The binder covered a mostly helical face of a bacterial DUF2383 domain-containing protein. On this surface, phenylalanines, leucines and other hydrophobic residues lay among serines and alanines, along with several charged side chains and short stretches of loop.

Target sequence: MEITEVNMSGNEAKTLKNLIHECCDAEEFYQEAAETTDDAGMRRLYSEMKDVHSPIIADLSGQVKNLGEKPDIETTLLGDITSSFGALKAALSTHTDVSLVKSLEEVELKLLQDFYSLYKNDDAVSDETRNILKYHIGMLKEAYAKMKEARQVIVSSVAAA

The starting design was a helical minibinder of 94 residues, which met this face mainly through its N-terminus and its first two helices.

Starting sequence: LYIMIIRFFIEEAAELLRQARASSDPEEAEALRRAAKELLEFLLSQVNKRLAVLKKKAKGGDEDVEEEIKELRKLRKRIKDLIEEVEEMERRSQ

Predicted structure:
Amino acid sequence: MEITEVNMSGNEAKTLKNLIHECCDAEEFYQEAAETTDDAGMRRLYSEMKDVHSPIIADLSGQVKNLGEKPDIETTLLGDITSSFGALKAALSTHTDVSLVKSLEEVELKLLQDFYSLYKNDDAVSDETRNILKYHIGMLKEAYAKMKEARQVIVSSVAAA
Amino acid sequence: LYIMIIRFFIEEAAELLRQARASSDPEEAEALRRAAKELLEFLLSQVNKRLAVLKKKAKGGDEDVEEEIKELRKLRKRIKDLIEEVEEMERRSQ
């Protein structure tokens, strides 16, 4: 009983920490994209999308604490992302926003898939965690749809020009 | 997400090289090649650092890291191939 409960609780916390790191990486990627683009509309989009992930990080971190573990809200890429955008800014591509939106749509899809995969596993998470995941899956579906639409619009605009 | 983000930057470097090949302005082409090379060399350094960390974890019995190591090695090969492409383009422009 005790060994099984600790192992299940430890695995649940580990998977939530992985989701937290993914959301932190996504948040940082959006922040740097907003700082890189010279298009005011794109900057607004990236900034709005960055803000989608903060509540997710907060709720998952709270649940990790409830499971008796310390949440880790650090990104895996903080220094790498900033320096890579610095090098990219020096050379600026005429298609940078097209590439950014495509990549960020893929990021949102990956987050949604990872949340849903954990949500669907009846044995992996407590009911409380499942409810938290369900709520944020709804928000991530909207985030993914928003980035998919943005990609479609920007690709159509380039083709028309 | 580390893999996806690194891949984004690799593909941006590849795009800079495509633009360099298409440019009829030698100064523009050289600037694009230089920017691509700078980015690629930075990415190579970062991927090598990440691989070193993950390989130590794998030796310590952390089985969860093997797929990430595999994917990073693929990215490293692509980075090295693109760097060689830049160096070939530099030789032709002389």

All structures and binding effects here were computed, not measured, and would need confirming by experiment. Each mutant was built on the best design so far, called the reference, and compared with it.

Computed for L1W: much weaker binding to the target. In the reference, binder L1 sat just ahead of helix 1, against target E22, D25, A26, V107 and K110. With tryptophan there, the binder could not be placed reliably, so there were no new contacts to interpret. A rigid indole may have been too bulky for a site that accommodated leucine. The starting design remained the reference.

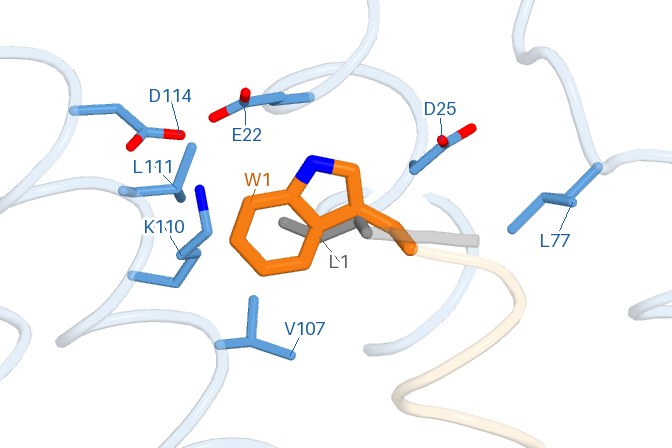
L1W is shown with the old side chain in gray, the new one in orange and target residues, including E22, D25, V107 and K110, in blue. Throughout, dashed lines are the polar contacts of just the one model drawn; only those that persist from model to model count as bonds in the text.

For F42Q, the predicted binding call was an improvement on the reference. Binder F42, on helix 2, had rested its ring against a polar patch formed by target D80, S83 and S84. Glutamine kept the contact with S83 and hydrogen-bonded to both the backbone and the side chain of S84. Elsewhere, binder F8 reached target F85, binder E12 bonded to target H95, and binder Q46 bonded to the backbone of target D80. A polar side chain probably suited this patch better than an aromatic ring did. F42Q was carried forward.

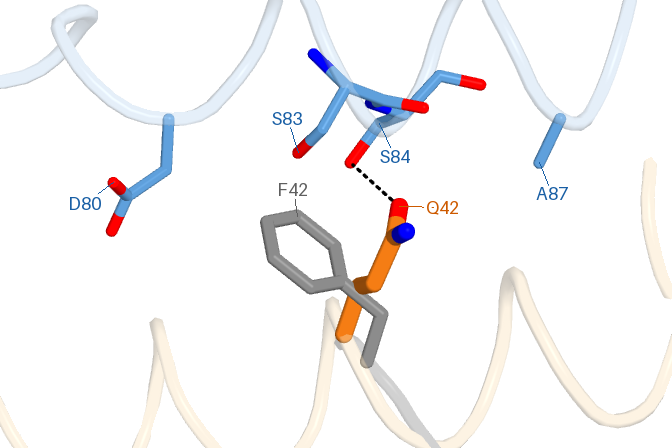
F42Q is shown beside target D80, S83, S84 and A87.

Where E38Q+Q42K was made, the binder's predicted affinity was essentially preserved. Binder E38 had touched target A87, whereas Q38 found no lasting partner. Binder K42 lay against target S83 and A87, without the glutamine's hydrogen bonds to S84. Those bonds therefore seemed replaceable, and the earlier gain may have owed as much to removing phenylalanine as to adding an amide. Neither change was kept.

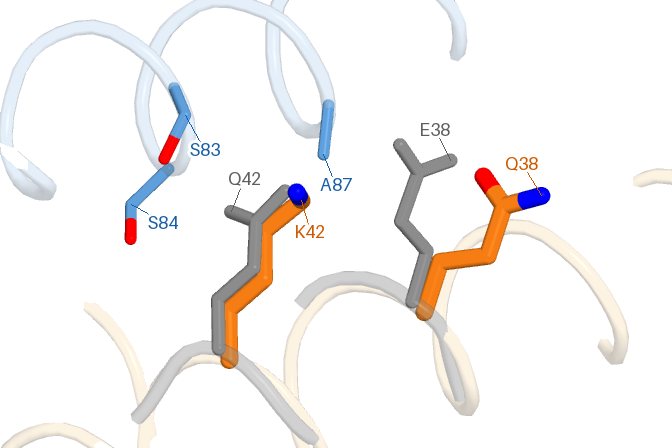
E38Q+Q42K is shown with target S83, S84 and A87.

Computed for D64N: binding about level with the reference. Binder D64, on helix 3, had formed a salt bridge with target K14 in the starting model but only grazed it in the reference, as did the asparagine. The hydrogen bond from binder E12 to target H95 also disappeared. A charge with so marginal a contact apparently contributed little, and D64 stayed.

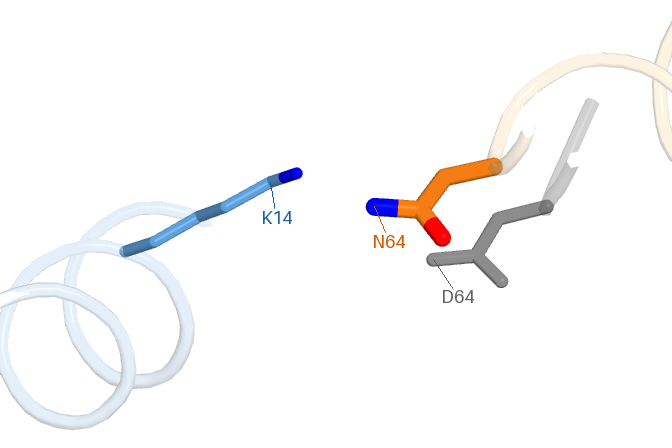
D64N is shown with target K14.

For L1Y+Y2R, the call was a large predicted weakening relative to the reference. Tyrosine at binder position 1 retained target E22 and K110 but lost leucine's contacts with D25, A26 and V107. Binder R2 leaned on target L77, as Y2 had, and added a hydrogen bond from its backbone to target D25. Poor seating of an aromatic ring at position 1 would agree with L1W, although the arginine could have shared the blame. Both changes were dropped.

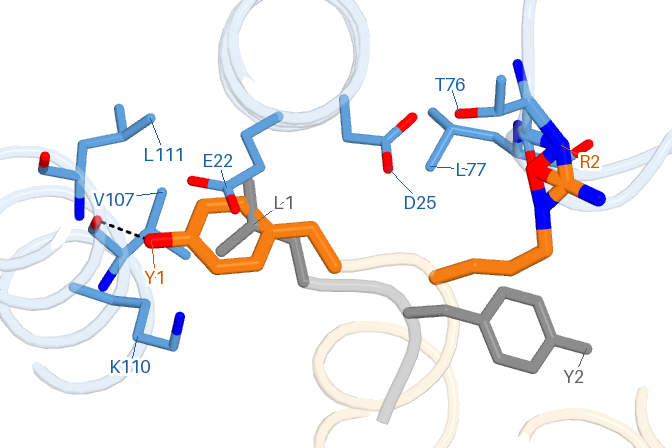
L1Y+Y2R is shown among target residues including E22, D25, L77, V107 and K110.

Where Q46G was made, modelled affinity held about steady. Binder Q46, on helix 2, had lain against target D80 and hydrogen-bonded to its backbone and to target S84. Glycine left only a faint contact with D80, and it generally makes helices less stable as well. The contacts did not explain why this cost so little, though exposed hydrogen bonds often gain little over bonds to water. Q46 was retained.

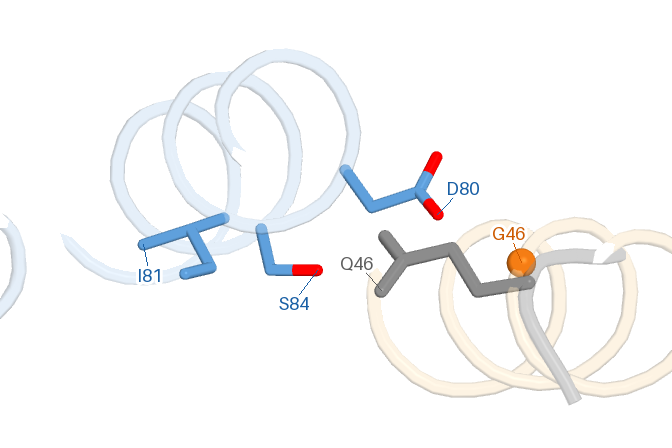
Q46G is shown with target D80, I81 and S84.

Computed for A35Q: no appreciable shift in binding. Binder A35, on helix 2, had only skimmed target A87 and A91, and the longer glutamine was similarly loose beside target A90 and A91. Extra reach at this edge of the interface produced no firm interaction, and the reference stood.

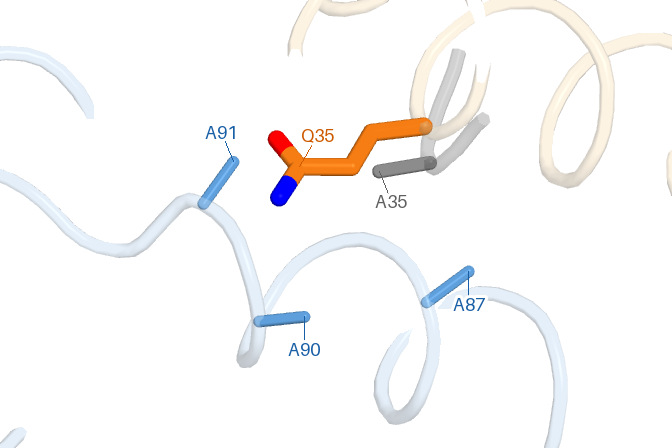
A35Q is shown near target A87, A90 and A91.

For E12L+D64E, the predicted call was weaker binding than the reference. Binder E12, on helix 1, had contacted target L88 and H95 and hydrogen-bonded to H95 and S99. Leucine, unable to make those bonds, settled against target L88 and L92, and binder L16 also reached L92. Meanwhile binder F8 lost target L88, binder F9 lost target S84, and binder E15 lost target H95. Binder E64 gave up the faint contact with target K14. The rearrangement along helix 1 made E12L the likelier cause, but it was not tested alone. The pair was discarded.

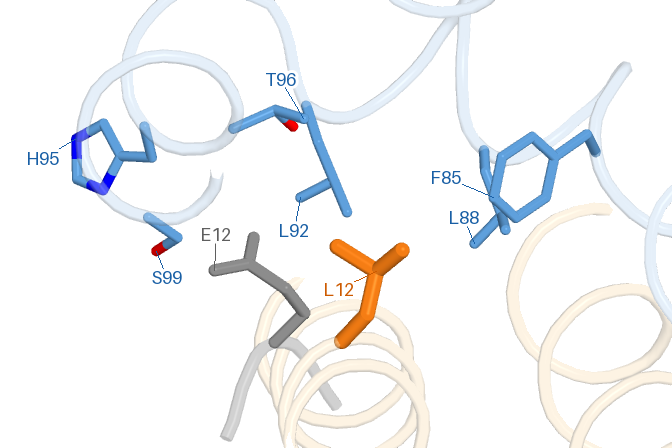
E12L is shown with target F85, L88, L92, H95, T96 and S99.

Where L1M+M4I was made, predicted affinity climbed. Binder M1 kept target E22, D25 and V107, let go of A26 and K110, and reached the hydrophobic L111. Binder I4 covered target E106, V107 and K110, just as M4 had, and binder R7 gained a salt bridge with target E106. Flexible, unbranched methionine may have threaded into a space that rings fitted poorly, while isoleucine may have helped seat the start of helix 1. Their contributions could not be separated, and both joined F42Q in the new reference.

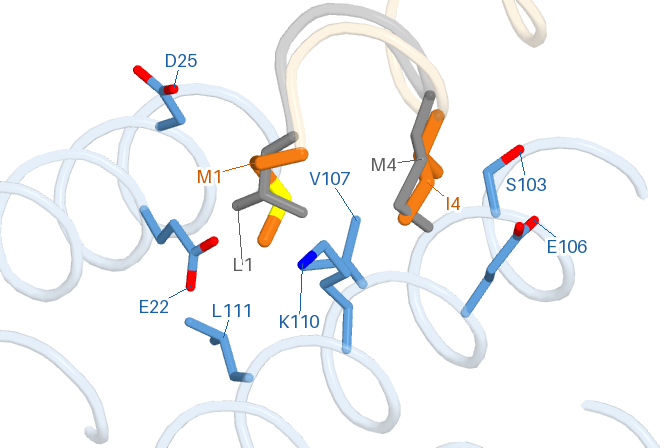
L1M+M4I is shown with target residues including E22, D25, E106, V107, K110 and L111.

Computed for L32I: practically unaltered binding. Binder L32, on helix 2, had been just within reach of target A91, and isoleucine made no consistent contact. Binder I5 picked up target L77, while binder E15 lost target H95. The position seemed too peripheral for a difference in branching to matter, and L32 stayed.

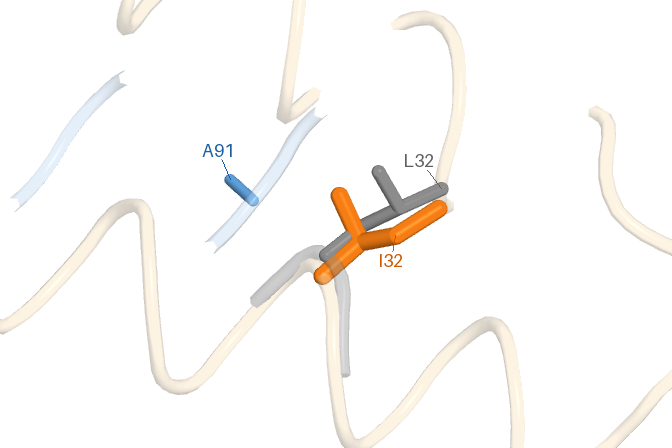
L32I is shown with target A91.

For F9L+E12A, the modelled binding call was about the same as the reference. Binder L9 kept the phenylalanine's contacts with target S84 and F85 but not L88. Binder A12 still touched target L88, without the hydrogen bond to S99. Also lost were binder E15's contact with target H95 and a salt bridge from binder D62 to target K14. Unless the two changes offset each other, glutamate at position 12 was dispensable. This suggested that E12L+D64E had suffered from something beyond lost hydrogen bonds, perhaps the branched bulk of leucine. Neither change was adopted.

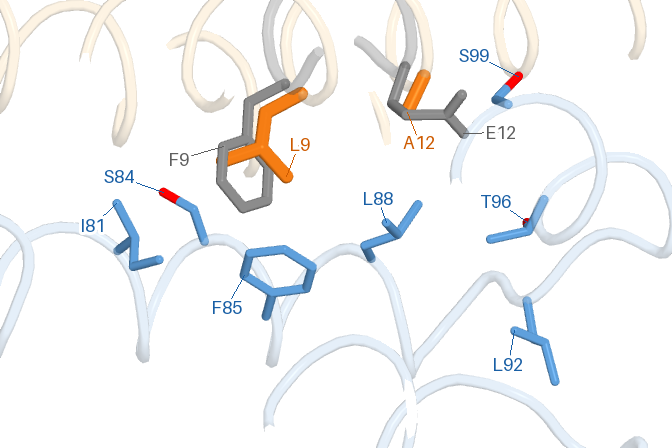
F9L+E12A is shown with target residues including S84, F85, L88 and S99.

Where Q19R was made, the binder's predicted affinity climbed steeply. Binder Q19, toward the far end of helix 1, had only brushed target A91 and S93. Arginine hydrogen-bonded to the backbone of A91, in a target loop, and its length and guanidinium donors plausibly let it engage a carbonyl that glutamine had not. Other contacts appeared between binder I4 and target S103, binder I5 and target L77, and binder E38 and target A87, so better overall seating may have contributed. Binder L16 eased away from target A91, and binder D62 lost its salt bridge to target K14. Q19R was carried forward.

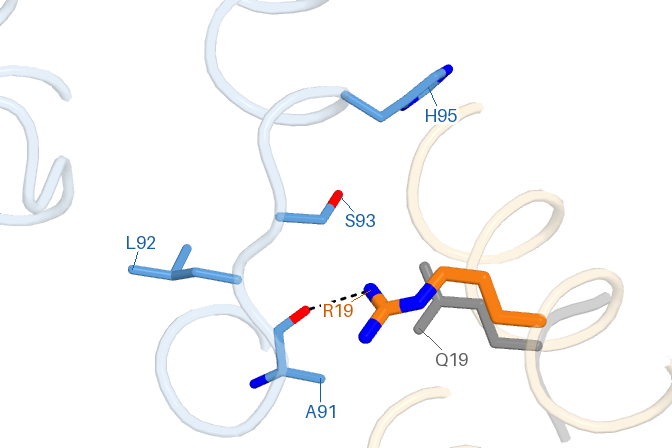
Q19R is shown beside target A91, L92, S93 and H95.

For L16W, the computed call was weakened binding relative to the reference. Binder L16 had made only glancing contact with target L88 and A91, and tryptophan pressed against both. Binder I5, F9 and E12 also gained target I81, L88 and T96, respectively. On helix 2, however, binder E38 lost target A87, and binder Q42 lost both target S83 and its bond to the S84 backbone. The large ring may have favored helix 1 contacts at the expense of helix 2. The change was not kept.

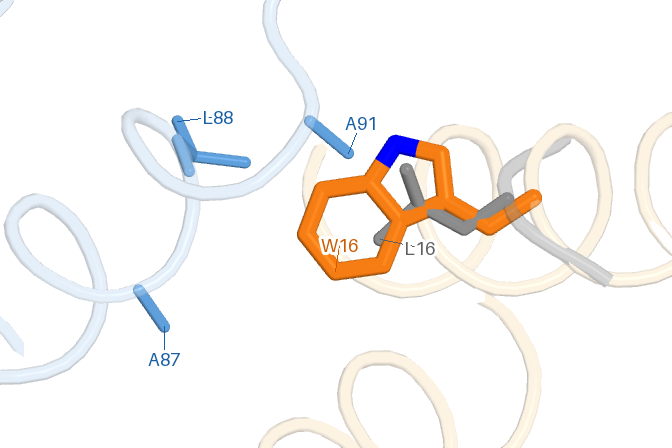
L16W is shown with target A87, L88 and A91.

Computed for F8Q: weaker binding to the target. Binder F8 had nested among target F29, F85, L88, S99, L100 and S103, a largely hydrophobic pocket. Glutamine touched only S103, and the binder shifted on the surface. Binder M1 gained target F29 and K110, and binder Y2 gained target I81, but binder I4 lost target S103, binder I5 lost target L77, and the salt bridge from binder R7 to target E106 broke. A smaller, polar amide presumably could not fill the pocket or hold the helix in register. F8 stayed.

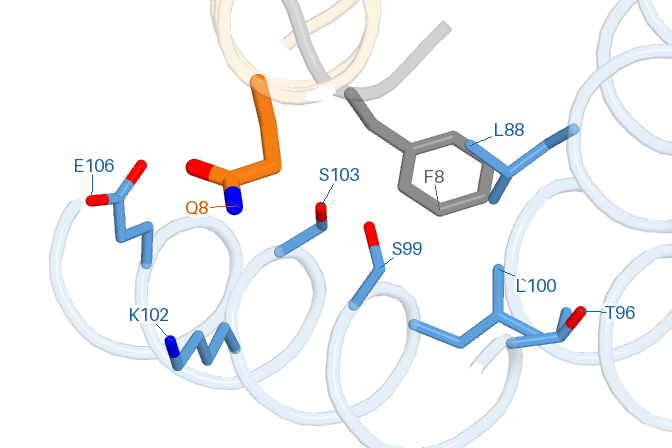
F8Q is shown with target residues including L88, S99, L100 and S103.

Where M1W was made, predicted affinity fell sharply. Binder W1 kept target E22, D25 and V107 and added A26 and L77, but no longer reached L111. Binder I5 lost target L77, binder F9 lost target I81, and binder Q42 lost target S83. The indole appeared to take L77 from its neighbor and unsettle packing farther along the interface, in line with the earlier mutants bearing a ring at this position. M1 was retained.

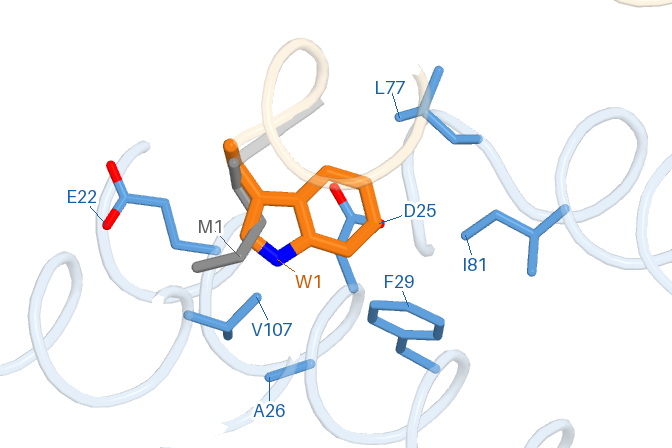
M1W is shown among target residues including E22, D25, A26, L77 and V107.

The best design overall was L1M+M4I+Q19R+F42Q. It was predicted to bind far better than the starting design, and its interface was modelled with confidence.

Final sequence: MYIIIIRFFIEEAAELLRRARASSDPEEAEALRRAAKELLEQLLSQVNKRLAVLKKKAKGGDEDVEEEIKELRKLRKRIKDLIEEVEEMERRSQ

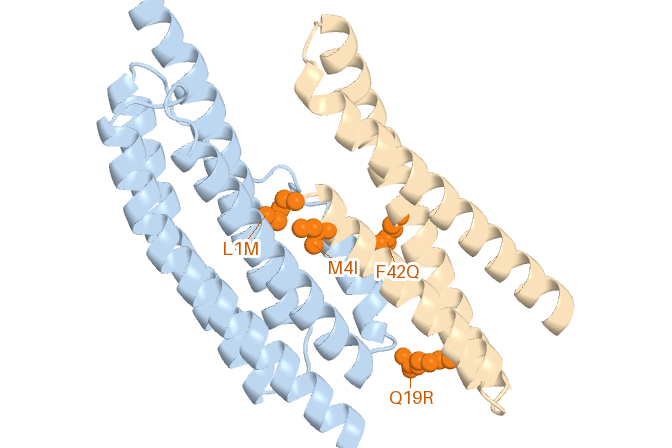
The whole final complex is shown with the target in pale blue, the binder in pale orange and the side chains of L1M+M4I+Q19R+F42Q as orange spheres.

The predictions favored a binder that laid a hydrophobic stripe of helix 1 along this target. At its center was binder F8, whose ring filled the pocket around target F29, F85, L88 and L100, flanked by binder Y2, I4, I5 and F9. Position 1 did best with a flexible aliphatic side chain, with methionine preferred when paired with isoleucine at position 4. Around that core, the models favored long polar side chains: arginine at binder position 19 to reach the backbone of target A91, and glutamine at position 42 beside target S83 and S84, where lysine also served in combination with E38Q. Binder R7 paired with target E106, though its contribution was never tested directly.

The changes tried singly at binder positions 32, 35, 46 and 64 made little predicted difference, as did F9L+E12A. The predictions argued most strongly against a bulky aromatic residue at position 1. They also disfavored trading the ring at position 8 for a polar amide, placing tryptophan at position 16 and, less certainly, placing leucine at position 12.